# Mutations in a nanobody designed against ribonuclease III

Target, ribonuclease III from Planctomycetota (possibly a single domain): MDAKWLLQVVARRAFGDTPRYFVLDELGPDHCKCFKAAAQLGDKRFPAAWGTSKADVEQKAAKNALAHIYGDPIPYPAE

Starting nanobody (VHH): QVQLQESGGGLVQAGGSLRLSCAASGSGFGINIMGWYRQAPGKQRELLASIVGKLITNYADSVKDRFTISRDNAKNTVYLQINSLKPEDTAVYYCNSFVLSPDQGEEDYWGQGTQVTVSS

The two are predicted to dock like this:
């Protein structure tokens, strides 16, 4: 299951919008970087996640957004 | 399959309030988004409010100060509180359930509608 795809469907249907992903922080040396990112819909920014690539962190951020939307525990807490 | 029944419409004076209800029955799997729409004669159906999961609501700009969507999961019912009603709010109000499932894809279910008429 592709979390970014599911979040895009939810965003389109509920908000008429497309989710955007923002890198909020980076950590580590260039060959071993971690990225902190969050998904955002309109003015609502969802809980951020850490990941080992931009692609990885965006999937984790989408999973956090879906969990937040449905009131489930955040699977990838950043704080 | 999901069946939806709206209620709570009627005739009300300008400045008044109504609480619309949408009772859902049947089964749907996957992501479920509930929404309220309205359609006045000769106009396109417009989205007024939606609720996704437990926490996330969205409102059309034209109604966001006056309308409130809420959900009672125990009763499987979605409500629309419509306050400070104006004659231009006169329309048939429809409940919608959008379901995204792995097997069926994207499906929309609609109720029959409830008439709201606002007199000046």
């Amino acid at each position: 299951m592709d979390a970014k795809w599911l979040l895009q469907v939810v965003a389109r249907r509920a908000f008429g919008d497309t989710p955007r992903y923002f890198v909020l922080d980076e950590l580590g040396p260039d060959h071993c970087k971690c990225f902190k990112a969050a998904a955002q819909l309109g003015d609502k920014r969802f809980p951020a996640a850490w990941g080992t690539s931009k692609a990885d962190v965006e999937q984790k951020a989408a999973k956090n957004a879906l969990a937040h939307i449905y009131g489930d525990p955040i699977p990838y807490p950043a704080e | 399959q999901v069946q939806l029944q709206e209620s709570g419409g009627g005739l009300v004076q300008a400045g008044g309030s109504l609480r619309l209800s949408c009772a859902a029955s049947g089964s749907g799997f996957g992501i479920n988004i509930m929404g309220w729409y309205r359609q006045a004669p000769g106009k396109q159906r417009e989205l007024l409010a939606s609720i996704v999961g437990k926490l996330i609501t969205n409102y059309a700009d034209s109604v966001k100060d006056r309308f409130t969507i809420s959900r009672d999961n125990a009763k499987n019912t979605v409500y629309l509180q419509i306050n400070s009603l104006k004659p231009e709010d006169t329309a048939v109000y429809y409940c919608n359930s959008f379901v995204l499932s792995p097997d069926q894809g994207e499906e929309d279910y609609w109720g029959q509608g409830t008439q709201v008429t606002v007199s000046s």

The site examined was largely helical, comprising target Trp5, Leu6, Val9, Val10, Arg13, Ala14, Phe15, Leu66, Ile69 and Tyr70, with Met1, Lys44 and Phe46 in loops. All structures and binding outcomes here were computed, and none was measured. Residues were numbered sequentially along each chain, not by an antibody scheme. Every mutation was in the binder, and the starting design, which could not be placed reliably on the target, was the initial running best.

(1) I33M (CDR1), N58I (CDR2) and D108L (CDR3) came out behind in the prediction. Polar side chains became hydrophobic at 58 and 108, but neither design had a reliable binding mode, so contacts offered no explanation.

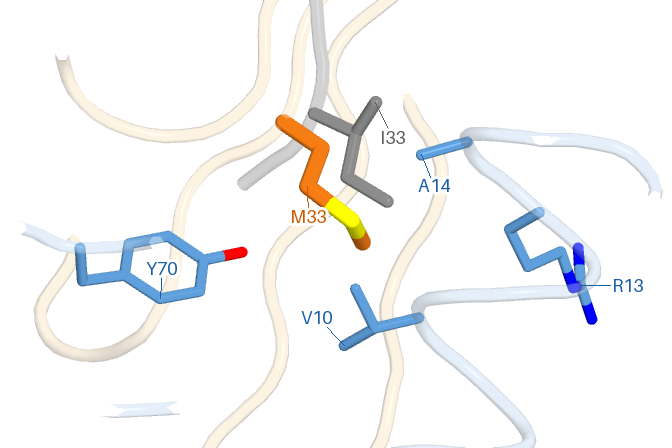
I33M near target Val10, Arg13, Ala14 and Tyr70, with the old side chain gray, the new one orange and target residues blue. Throughout, dashed lines are the polar contacts of just the one model drawn; a bond that most other predictions lack is treated as absent in the text.

(2) K54W, I56M and N58Q, all in CDR2, left predicted binding about the same. An aromatic ring and longer, more flexible side chains did not settle the binder on the target, and the starting design was kept.

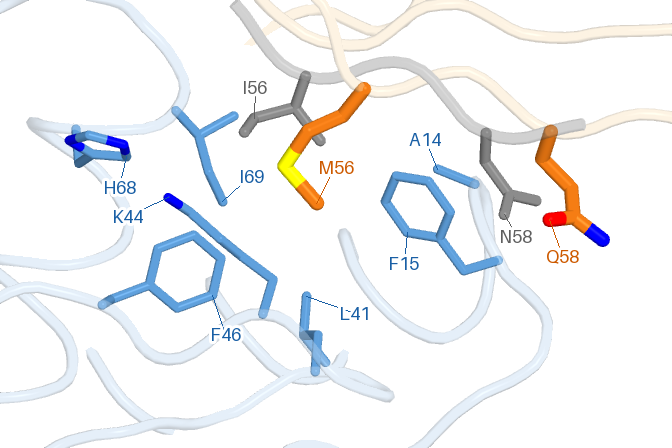
I56M and N58Q near target Ala14, Phe15, Lys44, Phe46 and Ile69.

(3) With I33P (CDR1), N96T and L100F (both CDR3), the binder was predicted to bind worse. Proline restricts the backbone and phenylalanine adds bulk, but placement remained uncertain and no cause could be assigned.

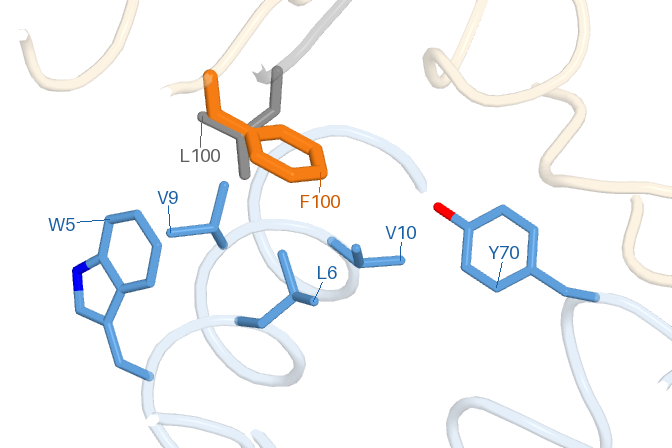
L100F near target Trp5, Leu6, Val9 and Val10.

(4) I33S (CDR1), V52R (CDR2) and L100I (CDR3) were together predicted to be harmful. Polar and charged groups replaced hydrophobic ones at 33 and 52, again without yielding interpretable contacts.

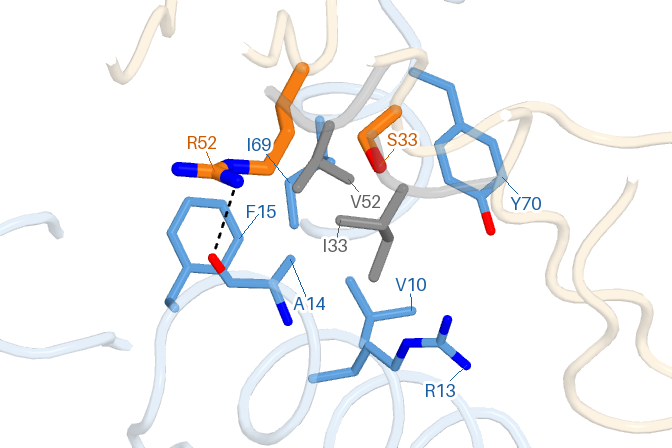
V52R and I33S near target Val10, Arg13, Ala14, Phe15 and Ile69.

(5) S50T (CDR2), Q104G and E106L (both CDR3) improved the modelled interface greatly, giving a new running best with a defined binding mode. Thr50 lay against target Ala14 and hydrogen-bonded to its backbone, a role suited to a residue bearing both methyl and hydroxyl groups. Leu106 covered target Trp5 and Val9, plausibly a better match for these hydrophobic residues than glutamate, while Gly104 only grazed target Met1. The individual contributions were not separated.

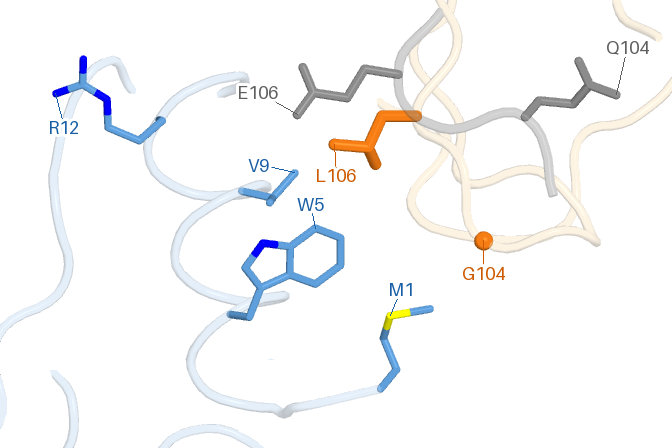
E106L and Q104G near target Met1, Trp5, Val9 and Arg12.

(6) On introducing T50S (CDR2), L106R and D108N (both CDR3), the modelled interface deteriorated sharply, and the binding mode became uncertain. The mutations removed the Thr50 methyl beside target Ala14, put a charge where Leu106 had met target Trp5 and Val9, and neutralised Asp108, which had formed a salt bridge with target Arg13. Any of these could have contributed.

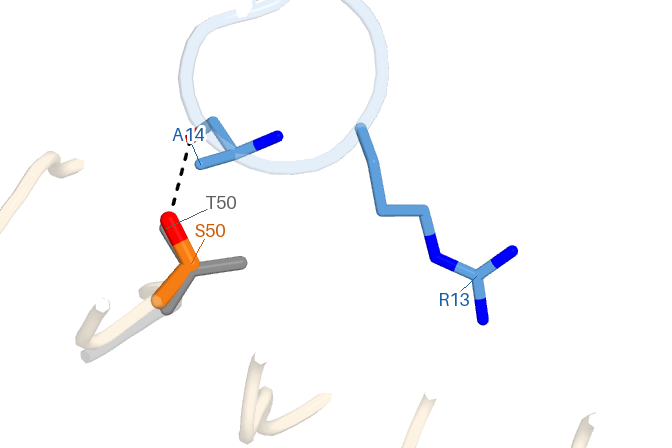
T50S near target Arg13 and Ala14.

(7) I33V (CDR1), L55D and T57S (both CDR2) came out ahead in the prediction and were carried forward. The smaller Val33 retained contact with target Val10, Arg13 and Ala14. Position 55 still had no persistent partner, and 57 still brushed target Phe15. Elsewhere, binder Ile31 traded packing against target Val10 for Tyr70, the backbone hydrogen bond to that tyrosine passed from binder Ile31 to Asn32, and binder Leu100 reached target Leu6. This reseating may have explained the gain.

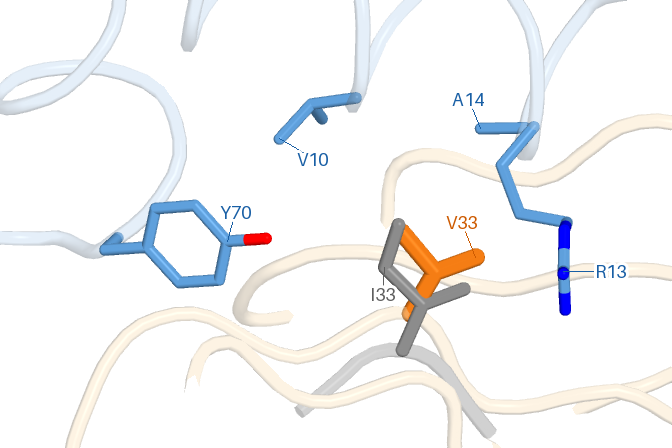
I33V near target Val10, Arg13, Ala14 and Tyr70.

(8) The variant with G28I (CDR1), S101Q and E107Y (both CDR3) was predicted to bind better and became the running best. None of these positions engaged the target consistently before or after, so contacts did not explain the improvement.

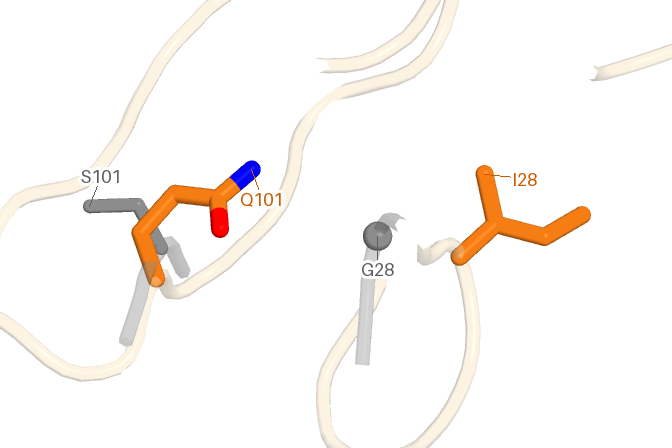
S101Q and G28I, with no target residue close enough to be drawn.

(9) T50Y, G53E and I56T, all in CDR2, fell far behind in the prediction, and reliable placement was lost. Thr50 had fitted against target Ala14, Gly53 had skirted target Ile69 and Tyr70, and Ile56 had rested on target Phe15 and Ile69. Larger residues at 50 and 53 may have crowded the interface, while threonine offered less hydrophobic surface at 56.

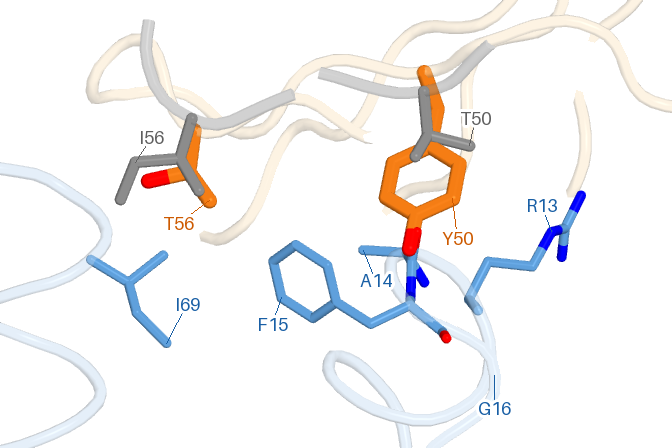
T50Y and I56T, laid onto the earlier design's pose, near target Ala14, Phe15 and Ile69.

(10) F29S (CDR1), V99I and D108N (both CDR3) were predicted to be harmless, with little net change, and were not adopted. Positions 29 and 99 had no lasting target contacts in either form. Asn108 replaced the salt bridge to target Arg13 with a hydrogen bond, so a neutral partner appeared tolerable in this combination.

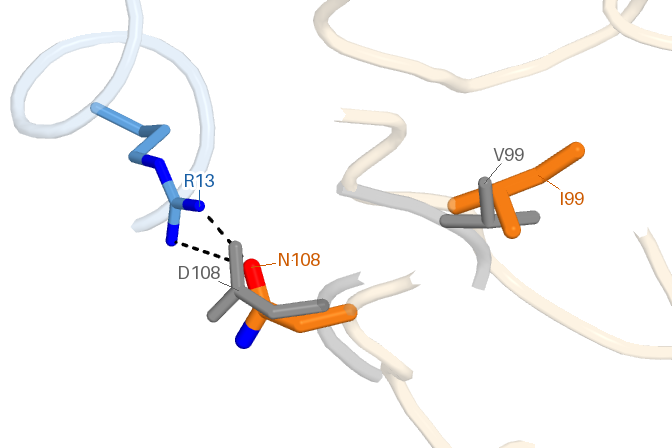
D108N and V99I, with target Arg13.

(11) Combining V99I, L106I and D108N in CDR3 made predicted binding worse. Ile99 had no stable target partner, and Asn108 again only hydrogen-bonded to target Arg13. Unlike leucine, the β-branched Ile106 missed target Trp5 and scarcely reached Val9. Binder Ile31 moved from target Leu6 to Val10 and Ile69, and binder Ile56 gained target Phe46. Binder Asn32 lost its backbone hydrogen bond to target Tyr70, and binder Val33 left target Val10. Weaker contacts at both 106 and 108 may have added up.

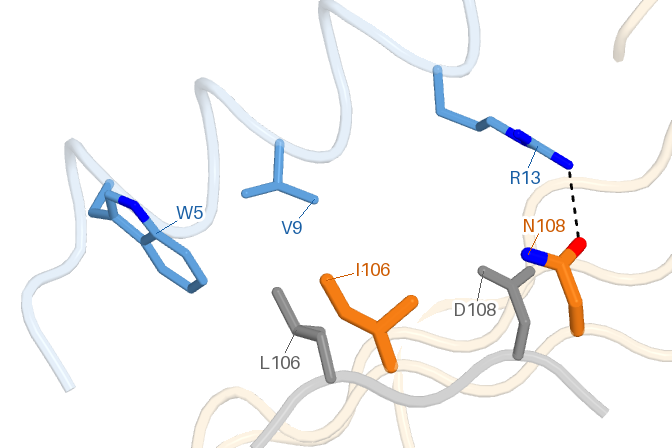
L106I and D108N near target Trp5, Val9 and Arg13.

(12) With F29S (CDR1), G105R and L106I (both CDR3), the prediction was essentially unchanged, and the running best stood. Neither Ser29 nor Arg105 engaged the target persistently. Ile106 again gave up most of leucine's contact with target Trp5 and Val9, and the surrounding contacts shifted as in variant 11, suggesting that this rearrangement was not necessarily costly.

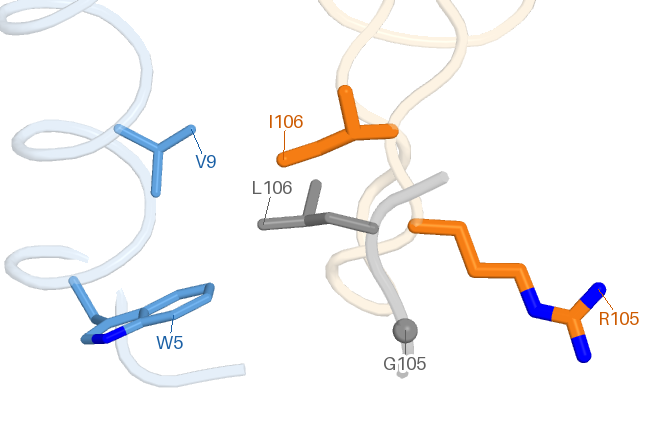
L106I and G105R near target Trp5 and Val9.

(13) V33I (CDR1), T50S (CDR2) and D108N (CDR3) were predicted to be very harmful, leaving no dependable binding mode. The original residues had clustered around target Val10, Arg13 and Ala14. Because Ile33 and Asn108 had each appeared in well-defined complexes, suspicion fell on the loss of the Thr50 methyl, shared with variant 6, although this was not tested alone.

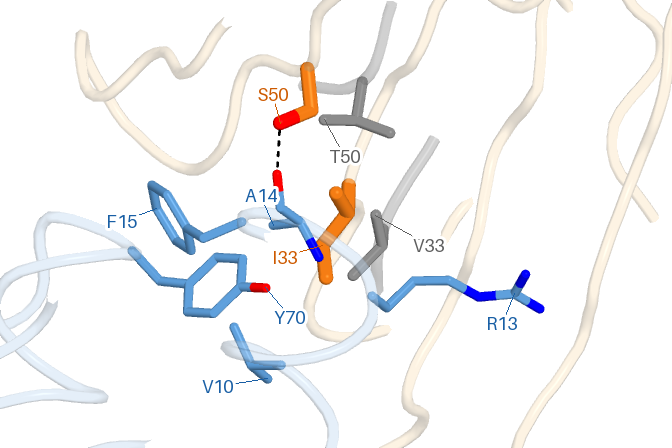
V33I and T50S near target Val10, Arg13, Ala14 and Phe15.

(14) G30H (CDR1), G53E (CDR2) and D108N (CDR3) caused a large deterioration in the modelled interface, which could no longer be defined. Both glycines had lightly touched target Tyr70, and Gly53 also target Ile69. Since Asn108 had been accommodated before, the added side chains were the likelier cause, perhaps through crowding or altered loop shape. Variant 9 had also carried Glu53.

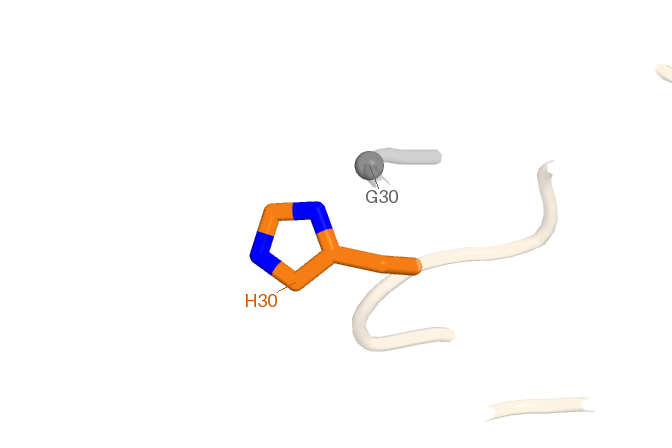
G30H, laid onto the earlier design's pose, with no target residue close enough to be drawn.

(15) The variant carrying I31M (CDR1), N58Y (CDR2) and D108W (CDR3) was predicted to bind much worse and had no settled position. Ile31 had contacted target Leu6 and Tyr70. Asn58 had hydrogen-bonded to the target Ala14 backbone while lying against Phe15. Bulky rings probably could not reproduce that bond or the Asp108 salt bridge to target Arg13.

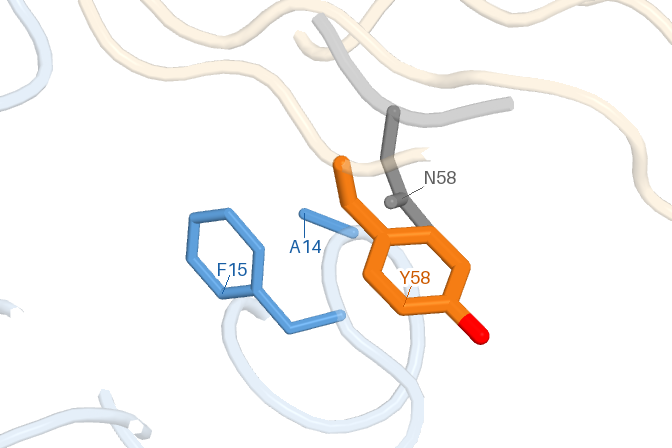
N58Y near target Ala14 and Phe15.

(16) I31V, V33R (both CDR1) and N96G (CDR3) came out far behind in the prediction, with placement again unreliable. Valine shortened the side chain that had met target Leu6 and Tyr70, and glycine removed the Asn96 side chain, a hydrogen-bond partner of target Arg13. Arg33 brought bulk and positive charge where valine had fitted against that same arginine, a likely mismatch.

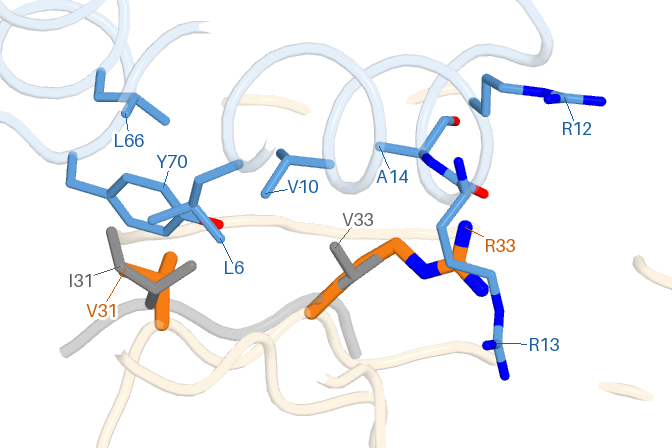
I31V and V33R, laid onto the earlier design's pose, near target Leu6, Val10, Arg13, Ala14 and Tyr70.

(17) After F98N, L100F and L106Y in CDR3, the modelled interface deteriorated severely and lost its defined geometry. Phe98 had covered target Val9 and Arg13, Leu100 target Leu6, and Leu106 target Trp5 and Val9. Removing one ring and adding others plausibly spoiled the fit along this hydrophobic helix face.

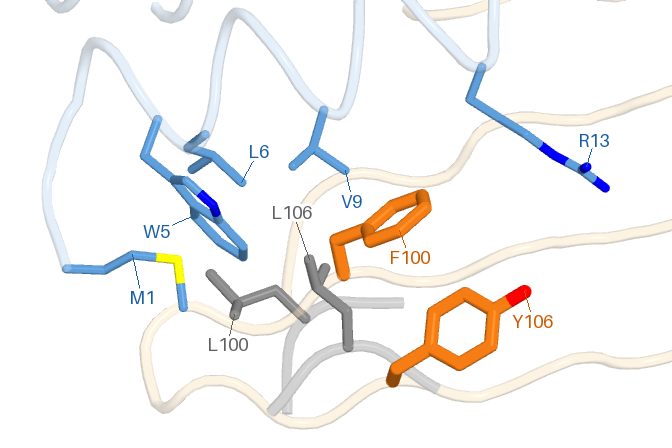
L100F and L106Y near target Trp5, Leu6, Val9 and Arg13.

(18) V99I, G105R and L106I in CDR3 were together predicted to be helpful and were retained. Ile99 and Arg105 made no sustained target contact, and Ile106 kept only a light touch on target Val9. Binder Ile31 exchanged target Leu6 and Tyr70 for Val10 and Ile69, binder Ile56 gained target Phe46, and binder Asn32 lost its backbone hydrogen bond to target Tyr70. Similar shifts had occurred in variants 11 and 12, so contacts did not fully explain the gain. This variant differed from variant 11 only in having Arg105 and retaining Asp108.

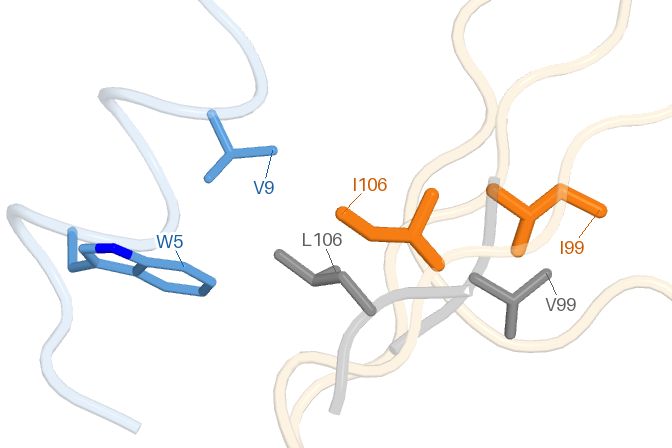
L106I and V99I near target Trp5 and Val9.

Variant 18 was the best overall, accumulating the mutations of variants 5, 7, 8 and 18. It was predicted to bind far better than the start, with a confidently modelled interface.

Final sequence: QVQLQESGGGLVQAGGSLRLSCAASGSIFGINVMGWYRQAPGKQRELLATIVGKDISNYADSVKDRFTISRDNAKNTVYLQINSLKPEDTAVYYCNSFILQPDGRIYDYWGQGTQVTVSS

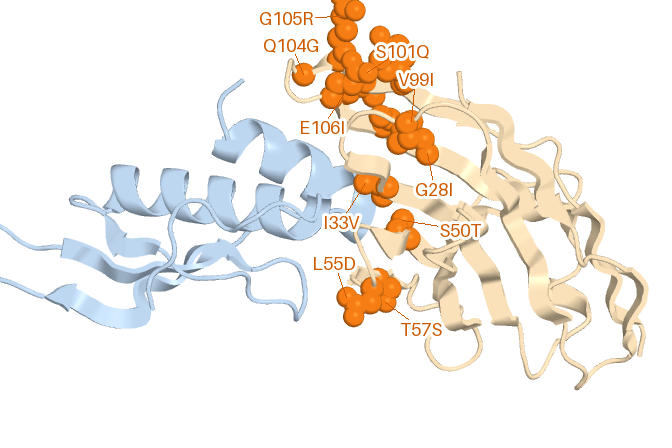
The final complex, with the target pale blue, the binder pale orange and side chains differing from the start as orange spheres.

The predictions favored a binder with compact polar residues around target Arg13 and Ala14, flanked by hydrophobic ones. Binder Thr50 and Asn58 hydrogen-bonded to the target Ala14 backbone, and every reliably placed design had Thr50. Binder Asn96 and Asp108 engaged target Arg13, although asparagine was sometimes tolerated at 108. Hydrophobic coverage came from binder Ile31 (on target Val10, Leu66 and Ile69), Val33 (Arg13 and Ala14), Ile56 (Phe15, Lys44 and Phe46), Phe98 (Val9 and Arg13) and Leu100 (Leu6 and Val9). Position 106 accepted leucine or isoleucine.

With the caveat that mutations were always tested in groups, the predictions argued against serine or tyrosine at binder position 50, arginine at 33 or 106, enlarging Gly30 or Gly53, removing the Phe98 ring or the Asn96 side chain, and aromatic residues at 58, 100, 106 or 108.